Side-chain recognition between a nanobody and a phage tail assembly protein

Target, a phage tail assembly protein: MSSKTKTANDHVIERDGYAEVTLTRPRQVNGVETAVLRMREPTVEDMERFQDDKGSDAQREVRMIANLCEIPPDDLRKLPLRDYARLQSGVALFTT

Starting nanobody, numbered sequentially along its chain: EVQLVESGGGLVQAGGSLRLSCVASGITVRDAILAWYRQPPGNERDWVATIFLLITSYADSVKGRFTVSRDNAKNTLYLQMNSLEPEDTATYYCWDKVRNIWGQGTLVTVSS

Co-folded model of the target and the binder:
Amino acid sequence: MSSKTKTANDHVIERDGYAEVTLTRPRQVNGVETAVLRMREPTVEDMERFQDDKGSDAQREVRMIANLCEIPPDDLRKLPLRDYARLQSGVALFTT
Amino acid sequence: EVQLVESGGGLVQAGGSLRLSCVASGITVRDAILAWYRQPPGNERDWVATIFLLITSYADSVKGRFTVSRDNAKNTLYLQMNSLEPEDTATYYCWDKVRNIWGQGTLVTVSS
């Protein structure tokens, strides 16, 4: 059931098995200046690990997104809220 | 056994507001990927909104007018519908994406 999924905006491009999420400007991520983060499509296993995770909804969401993007959670925590919102739109591409 | 039960539908005048509820049992709403869909008379079900954790998404046709939310303590999903238009007339369903379970639906009729 996915026939009318909202399409990606200018900041999120769907690829084969992952989303490219463009940040508002290049940021230092995982020791590298990065303008685009790749977010893999979550699997059922990812959802199971997420459901078993501890903490607030925000803490669990940060760790999930960090895992999907294969970056350290602390680097994700340092992003401005506008950039984090773009990553949330990446997740939304796969959950709708 | 997983069940989703919608309520709150009814007749409302254009420009009005309505809040739909979807009470869940057998799943924890906090952890679920939950969506609202609607089926206008004689048409296919159309996606309306999705909520997962702090992430909400909306169809373009409802963006800015509808808000999806949840109350974890009541294990309930909500859809707040404002500035209703006759085109919003439909049966509204809640859906658990992972388990592929639908509610029975609640009818919303928006009159001119």
């Amino acid at each position: 059931m996915s026939s009318k999924t909202k399409t990606a905006n200018d900041h999120v491009i769907e690829r084969d098995g992952y989303a490219e999420v463009t940040l508002t400007r290049p940021r230092q991520v995982n020791g590298v200046e990065t303008a685009v983060l790749r977010m893999r499509e979550p699997t059922v296993e990812d959802m199971e690990r997420f459901q078993d995770d501890k903490g607030s909804d925000a803490q669990r969401e940060v760790r999930m997104i960090a895992n999907l993007c294969e970056i350290p959670p602390d680097d994700l925590r340092k992003l401005p809220l506008r950039d984090y919102a773009r990553l949330q739109s990446g997740v939304a591409l796969f959950t709708t | 056994e997983v069940q989703l039960v919608e309520s709150g539908g009814g007749l409302v005048q254009a420009g009005g507001s309505l809040r739909l509820s979807c009470v869940a049992s057998g799943i924890t709403v906090r952890d679920a990927i939950l969506a609202w869909y609607r089926q206008p008379p004689g048409n296919e079900r159309d996606w309306v909104a999705t909520i997962f954790l702090l992430i909400t998404s909306y169809a373009d046709s409802v963006k800015g007018r509808f808000t999806v939310s949840r109350d974890n303590a009541k294990n309930t999903l909500y859809l707040q519908m404002n500035s209703l238009e006759p085109e919003d007339t439909a049966t509204y369903y809640c859906w658990d994406k992972v388990r592929n379970i639908w509610g029975q639906g609640t009818l919303v009729t928006v009159s001119s």

All structures and binding effects described here were predicted by computation, and none was measured.

Round 1. The swaps R30S/L53N/S57Y were made in the starting nanobody. Its R30 formed a salt bridge with target D57, L53 lay against target F50, D57 and E61, and S57 only grazed the surface. Predicted binding was far weaker, and no reliable pose emerged. Losing a charge pair and a nonpolar contact together may have been too costly.

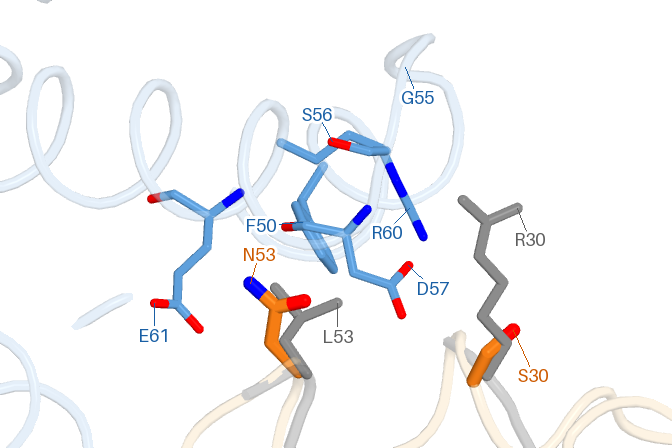
L53N and R30S laid onto the earlier pose near target F50, D57 and E61, with old side chains gray, new ones orange and target residues blue. Dashes in these pictures mark polar contacts in a single prediction; only those that persist from model to model count as bonds in the text.

Round 2. I33V/I55A/N100S shortened three side chains. Binder I33 touched target M47 and T95, I55 met target E61, Q88, V91 and A92, and N100 had no lasting contact. The swaps were computed to be highly unfavorable. The binding geometry became uncertain, plausibly because the smaller residues left nonpolar surface uncovered.

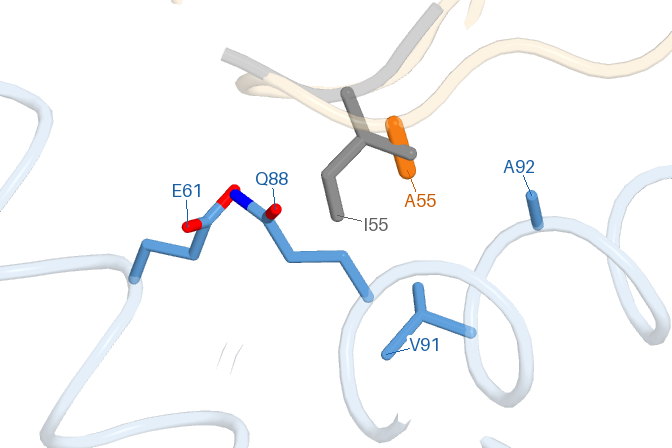
I55A beside target E61, Q88, V91 and A92.

Round 3. F52H/L53S/W95Y altered binder F52, which sat against target M47, F50, M64 and V91, its neighbor L53, and W95, which had no steady partner. The variant was predicted to bind far worse and could not be placed with confidence. Two polar replacements probably suited this largely hydrophobic patch poorly.

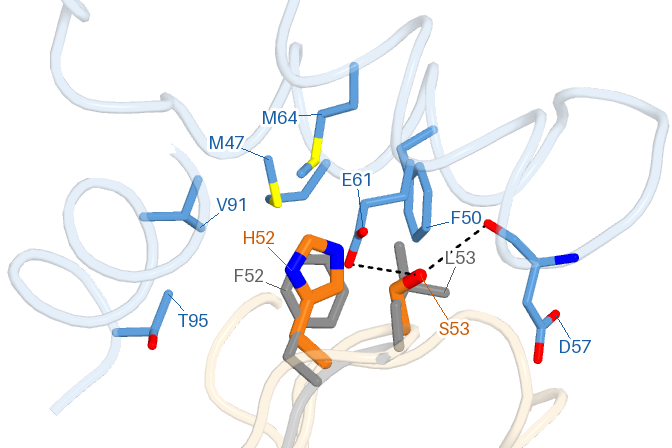
F52H and L53S near target M47, F50, M64 and V91.

Round 4. R30N/L53Y replaced the arginine paired with target D57 and the leucine beside target F50. Predicted binding was weaker. Binder N30 only brushed target R60, while Y53 rested on target R60, E61 and M64. New contacts from binder N72 to target D57 and binder V98 to target M47 apparently did not make up for the lost salt bridge.

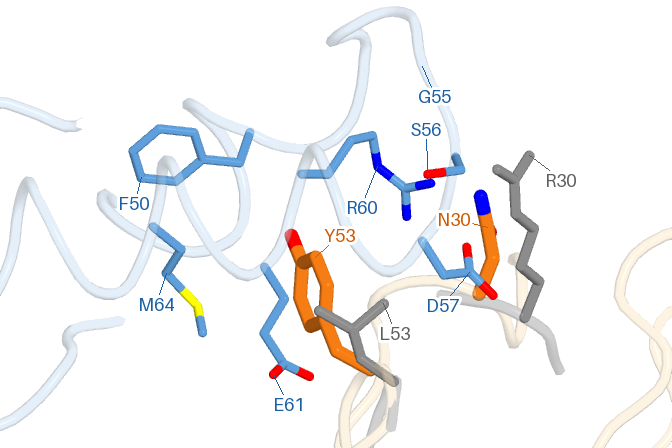
L53Y and R30N among target D57, R60, E61 and M64.

Round 5. In D31F/L54I, the outgoing aspartate had formed a salt bridge with target R60, and the leucine had touched target D57 and A58 while its backbone bonded to target E61. The pair was predicted to destabilize the complex greatly, leaving no dependable pose. Crowding by the ring, or branching close to the bonded backbone, could have been responsible.

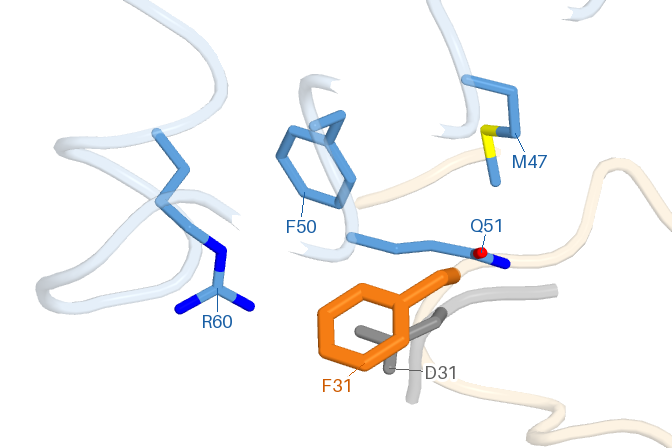
D31F near target M47, F50, Q51 and R60.

Round 6. D31G/T50S removed the same aspartate and trimmed the threonine touching target T96. This was computed to be favorable, and the variant became the best design so far. Binder G31 made little contact, while S50 hydrogen-bonded to the backbone of target T95. Binder R30 and L53 settled against target R60, and W95 against target T96. Smaller side chains may have allowed a closer fit, though neither swap was tested alone.

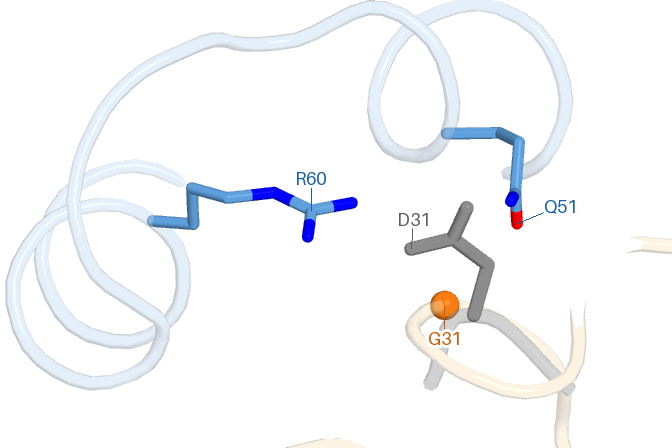
D31G beside target Q51 and R60.

Round 7. S50R/L53A/I55T changed the new serine, the leucine now on target R60, E61 and M64, and the isoleucine reaching target V91. Predicted binding was much weaker, with no well-defined arrangement of the partners. Thinner packing in CDR2 was a likely cause, and arginine may also have been too large for the serine's site.

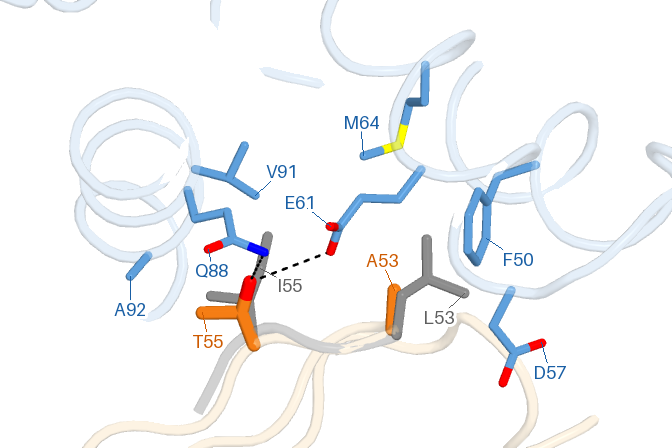
I55T and L53A near target E61, M64, Q88 and V91.

Round 8. L53F/V98F enlarged that same leucine and the valine touching target M47. The swaps were predicted to stabilize the complex, and both were carried forward. Binder F53 added target F50 to its partners, F98 reached target V44 as well as M47, and R99 hydrogen-bonded to target Q51. Broader nonpolar coverage seemingly outweighed some lost packing on target A92 and T95.

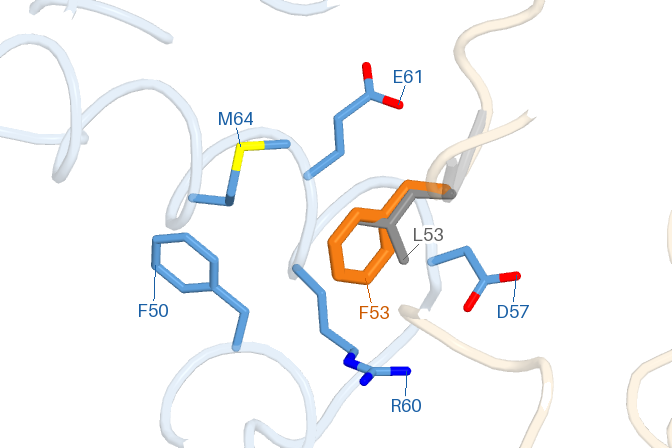
L53F among target F50, R60, E61 and M64.

Round 9. I33L/F53I exchanged the isoleucine on target M47 and T95 and the ring spanning target F50, R60, E61 and M64. The result was computed to be strongly unfavorable. Binder L33 kept the same partners, whereas I53 gave up target F50 and R60 for D57, and binder W95 left target T96. Other contacts were gained, so these changes did not readily explain so large a penalty.

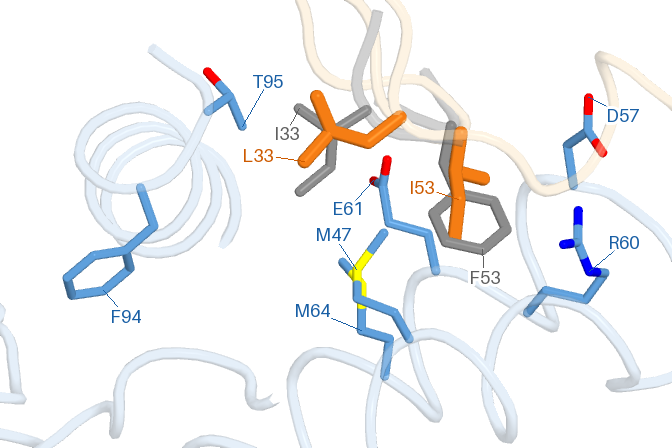
F53I and I33L near target M47, D57, M64 and T95.

Round 10. F53L/K97E restored the leucine and reversed the charge of binder K97, which hydrogen-bonded to the backbone of target F94 and T96. The variant was predicted to bind far worse, and its pose was unresolved. Since leucine had served in earlier designs, suspicion fell on glutamate, which cannot donate those bonds and might be repelled by the target's nearby C-terminus.

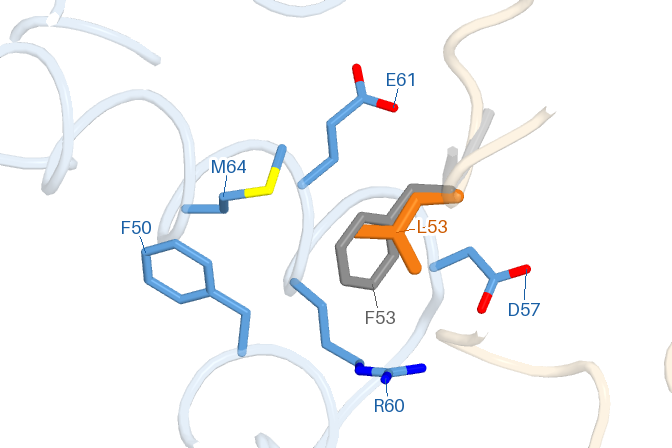
F53L beside target F50, R60, E61 and M64.

Round 11. F52L/F53L/F98V removed three rings. Binder F52 had touched target M47, M64, V91 and T95, while F53 and F98 had reached target F50 and V44, respectively. Predicted binding was stronger, making this the best design so far. Binder L52 kept the ring's partners except target V91, and the backbones of binder T28 and R30 gained hydrogen bonds to target Q51. Because the other swaps undid round 8, F52L alone accounted for the gain over round 6, perhaps by letting CDR1 move closer.

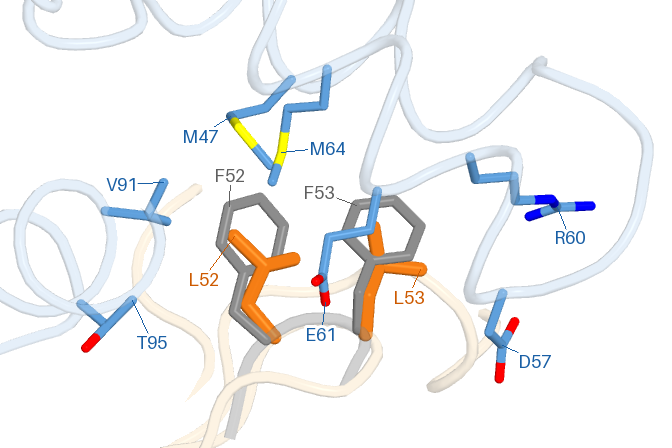
F52L and F53L among target M47, R60, M64 and V91.

Round 12. G31D/L52F put the starting residues back in place of the glycine skimming target M47 and Q51 and the leucine between the target methionines. This was predicted to destabilize the complex. Binder D31 regained its salt bridge with target R60 and F52 its wider packing, but the CDR1 backbone bonds to target Q51 disappeared. Those bonds may have mattered more than the recovered contacts.

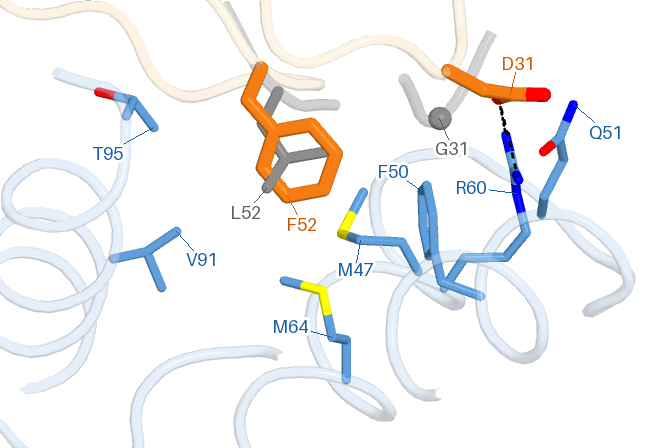
L52F and G31D near target M47, F50, Q51 and R60.

Round 13. L53R/L54P/W95L replaced two leucines lying along the target helix from D57 to M64 and the tryptophan on target T96. The combination was computed to be very unfavorable and gave no trustworthy pose. Proline lacks an amide hydrogen and could have broken the backbone bond to target E61, while arginine may have been repelled by target R60.

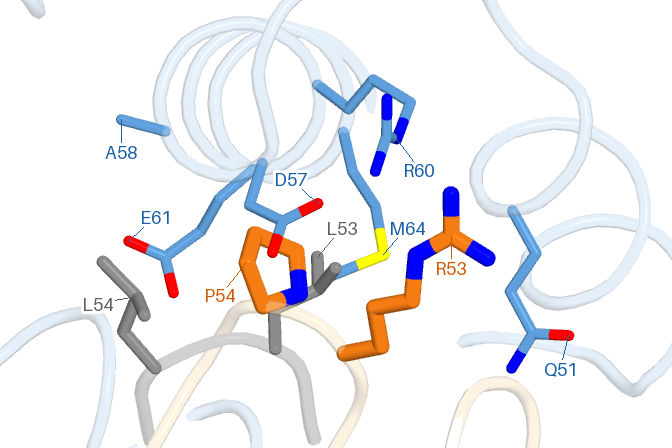
L53R and L54P beside target D57, A58, R60 and E61.

Round 14. S50K/L53W/L54V changed the same two leucines and the serine bonded to target T95. Predicted binding was far weaker, and the nanobody found no convincing position. Lysine and tryptophan may have overfilled their sites, and valine may have fitted poorly against target D57 and A58.

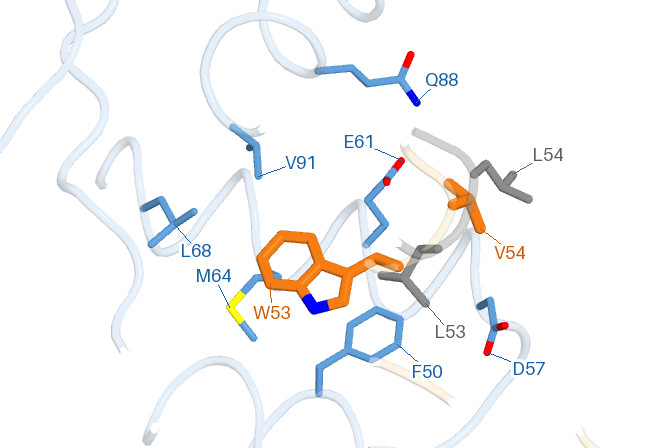
L53W and L54V near target F50, D57, E61 and M64.

Round 15. G31S/L52N/R99Y altered the glycine near target Q51, the leucine on target M47, M64 and T95, and the arginine bonded to target Q51. The variant was predicted to bind much worse. Binder S31 formed hydrogen bonds with target Q51 and R60, and Y99 with target E48, but N52 made only glancing contact, and binder T28 and R30 lost their bonds to target Q51. The new polar contacts probably could not replace that anchoring and the leucine's packing.

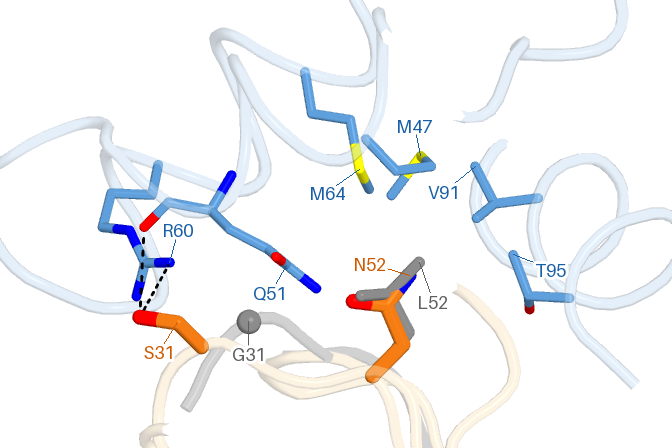
L52N and G31S among target M47, Q51, R60 and M64.

Round 16. R30H/L53I/L54R replaced the arginine engaging target Q51, G55, D57 and R60, along with both leucines on the helix bearing target E61. The swaps were computed to be unfavorable. Binder I53 kept the same partners and R54 added a salt bridge with target E61, but H30 contacted only target R60. The added charge pair apparently did not offset the loss of the network around binder R30.

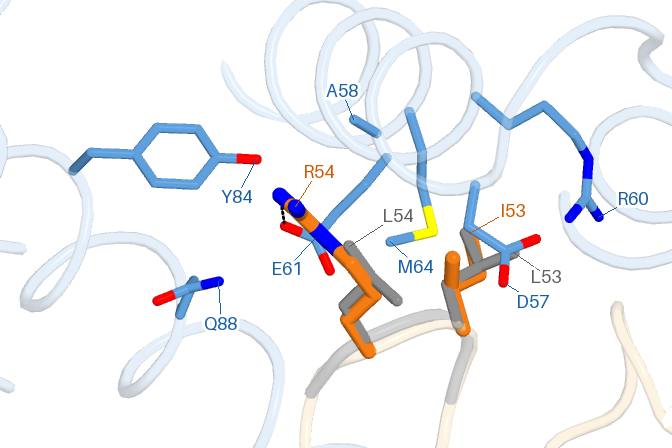
L53I and L54R near target D57, A58, E61 and M64.

The best design overall came from round 11. It differed from the start by D31G/T50S/F52L and was predicted to bind far better, with a confidently modelled interface.

Final nanobody: EVQLVESGGGLVQAGGSLRLSCVASGITVRGAILAWYRQPPGNERDWVASILLLITSYADSVKGRFTVSRDNAKNTLYLQMNSLEPEDTATYYCWDKVRNIWGQGTLVTVSS

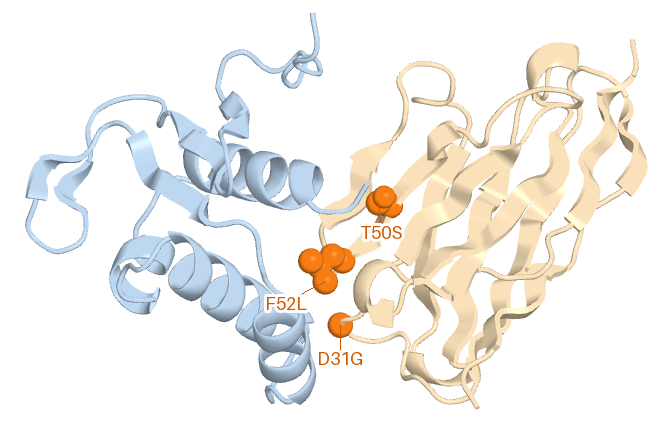
The final complex, with the target pale blue, the binder pale orange and side chains that differ from the start as orange spheres.

The predictions favored a compact aliphatic core on the binder: I33 and L52 against target M47 and T95, L53 and L54 along the target helix from D57 to M64, and I55 against target Q88, V91 and A92. Leucine was preferred to phenylalanine at binder position 52, whereas position 53 accommodated either. The best design also had small residues at positions 31 and 50.

Around that core, the predictions favored polar anchors. Binder R30 and R70 paired with target D57, the CDR1 backbone and R99 bonded to target Q51, and binder S50 and K97 held the target's C-terminal backbone, with binder W47 and W95 resting on target T96.

The changes to avoid, although seen only in combination, were polar or much smaller residues at binder positions 52 to 55, long cationic residues at 50, a bulky ring at 31, an acid at 97 and the loss of R30. Extra hydrogen bonds or salt bridges did not improve predicted binding when the core or its anchors were disturbed.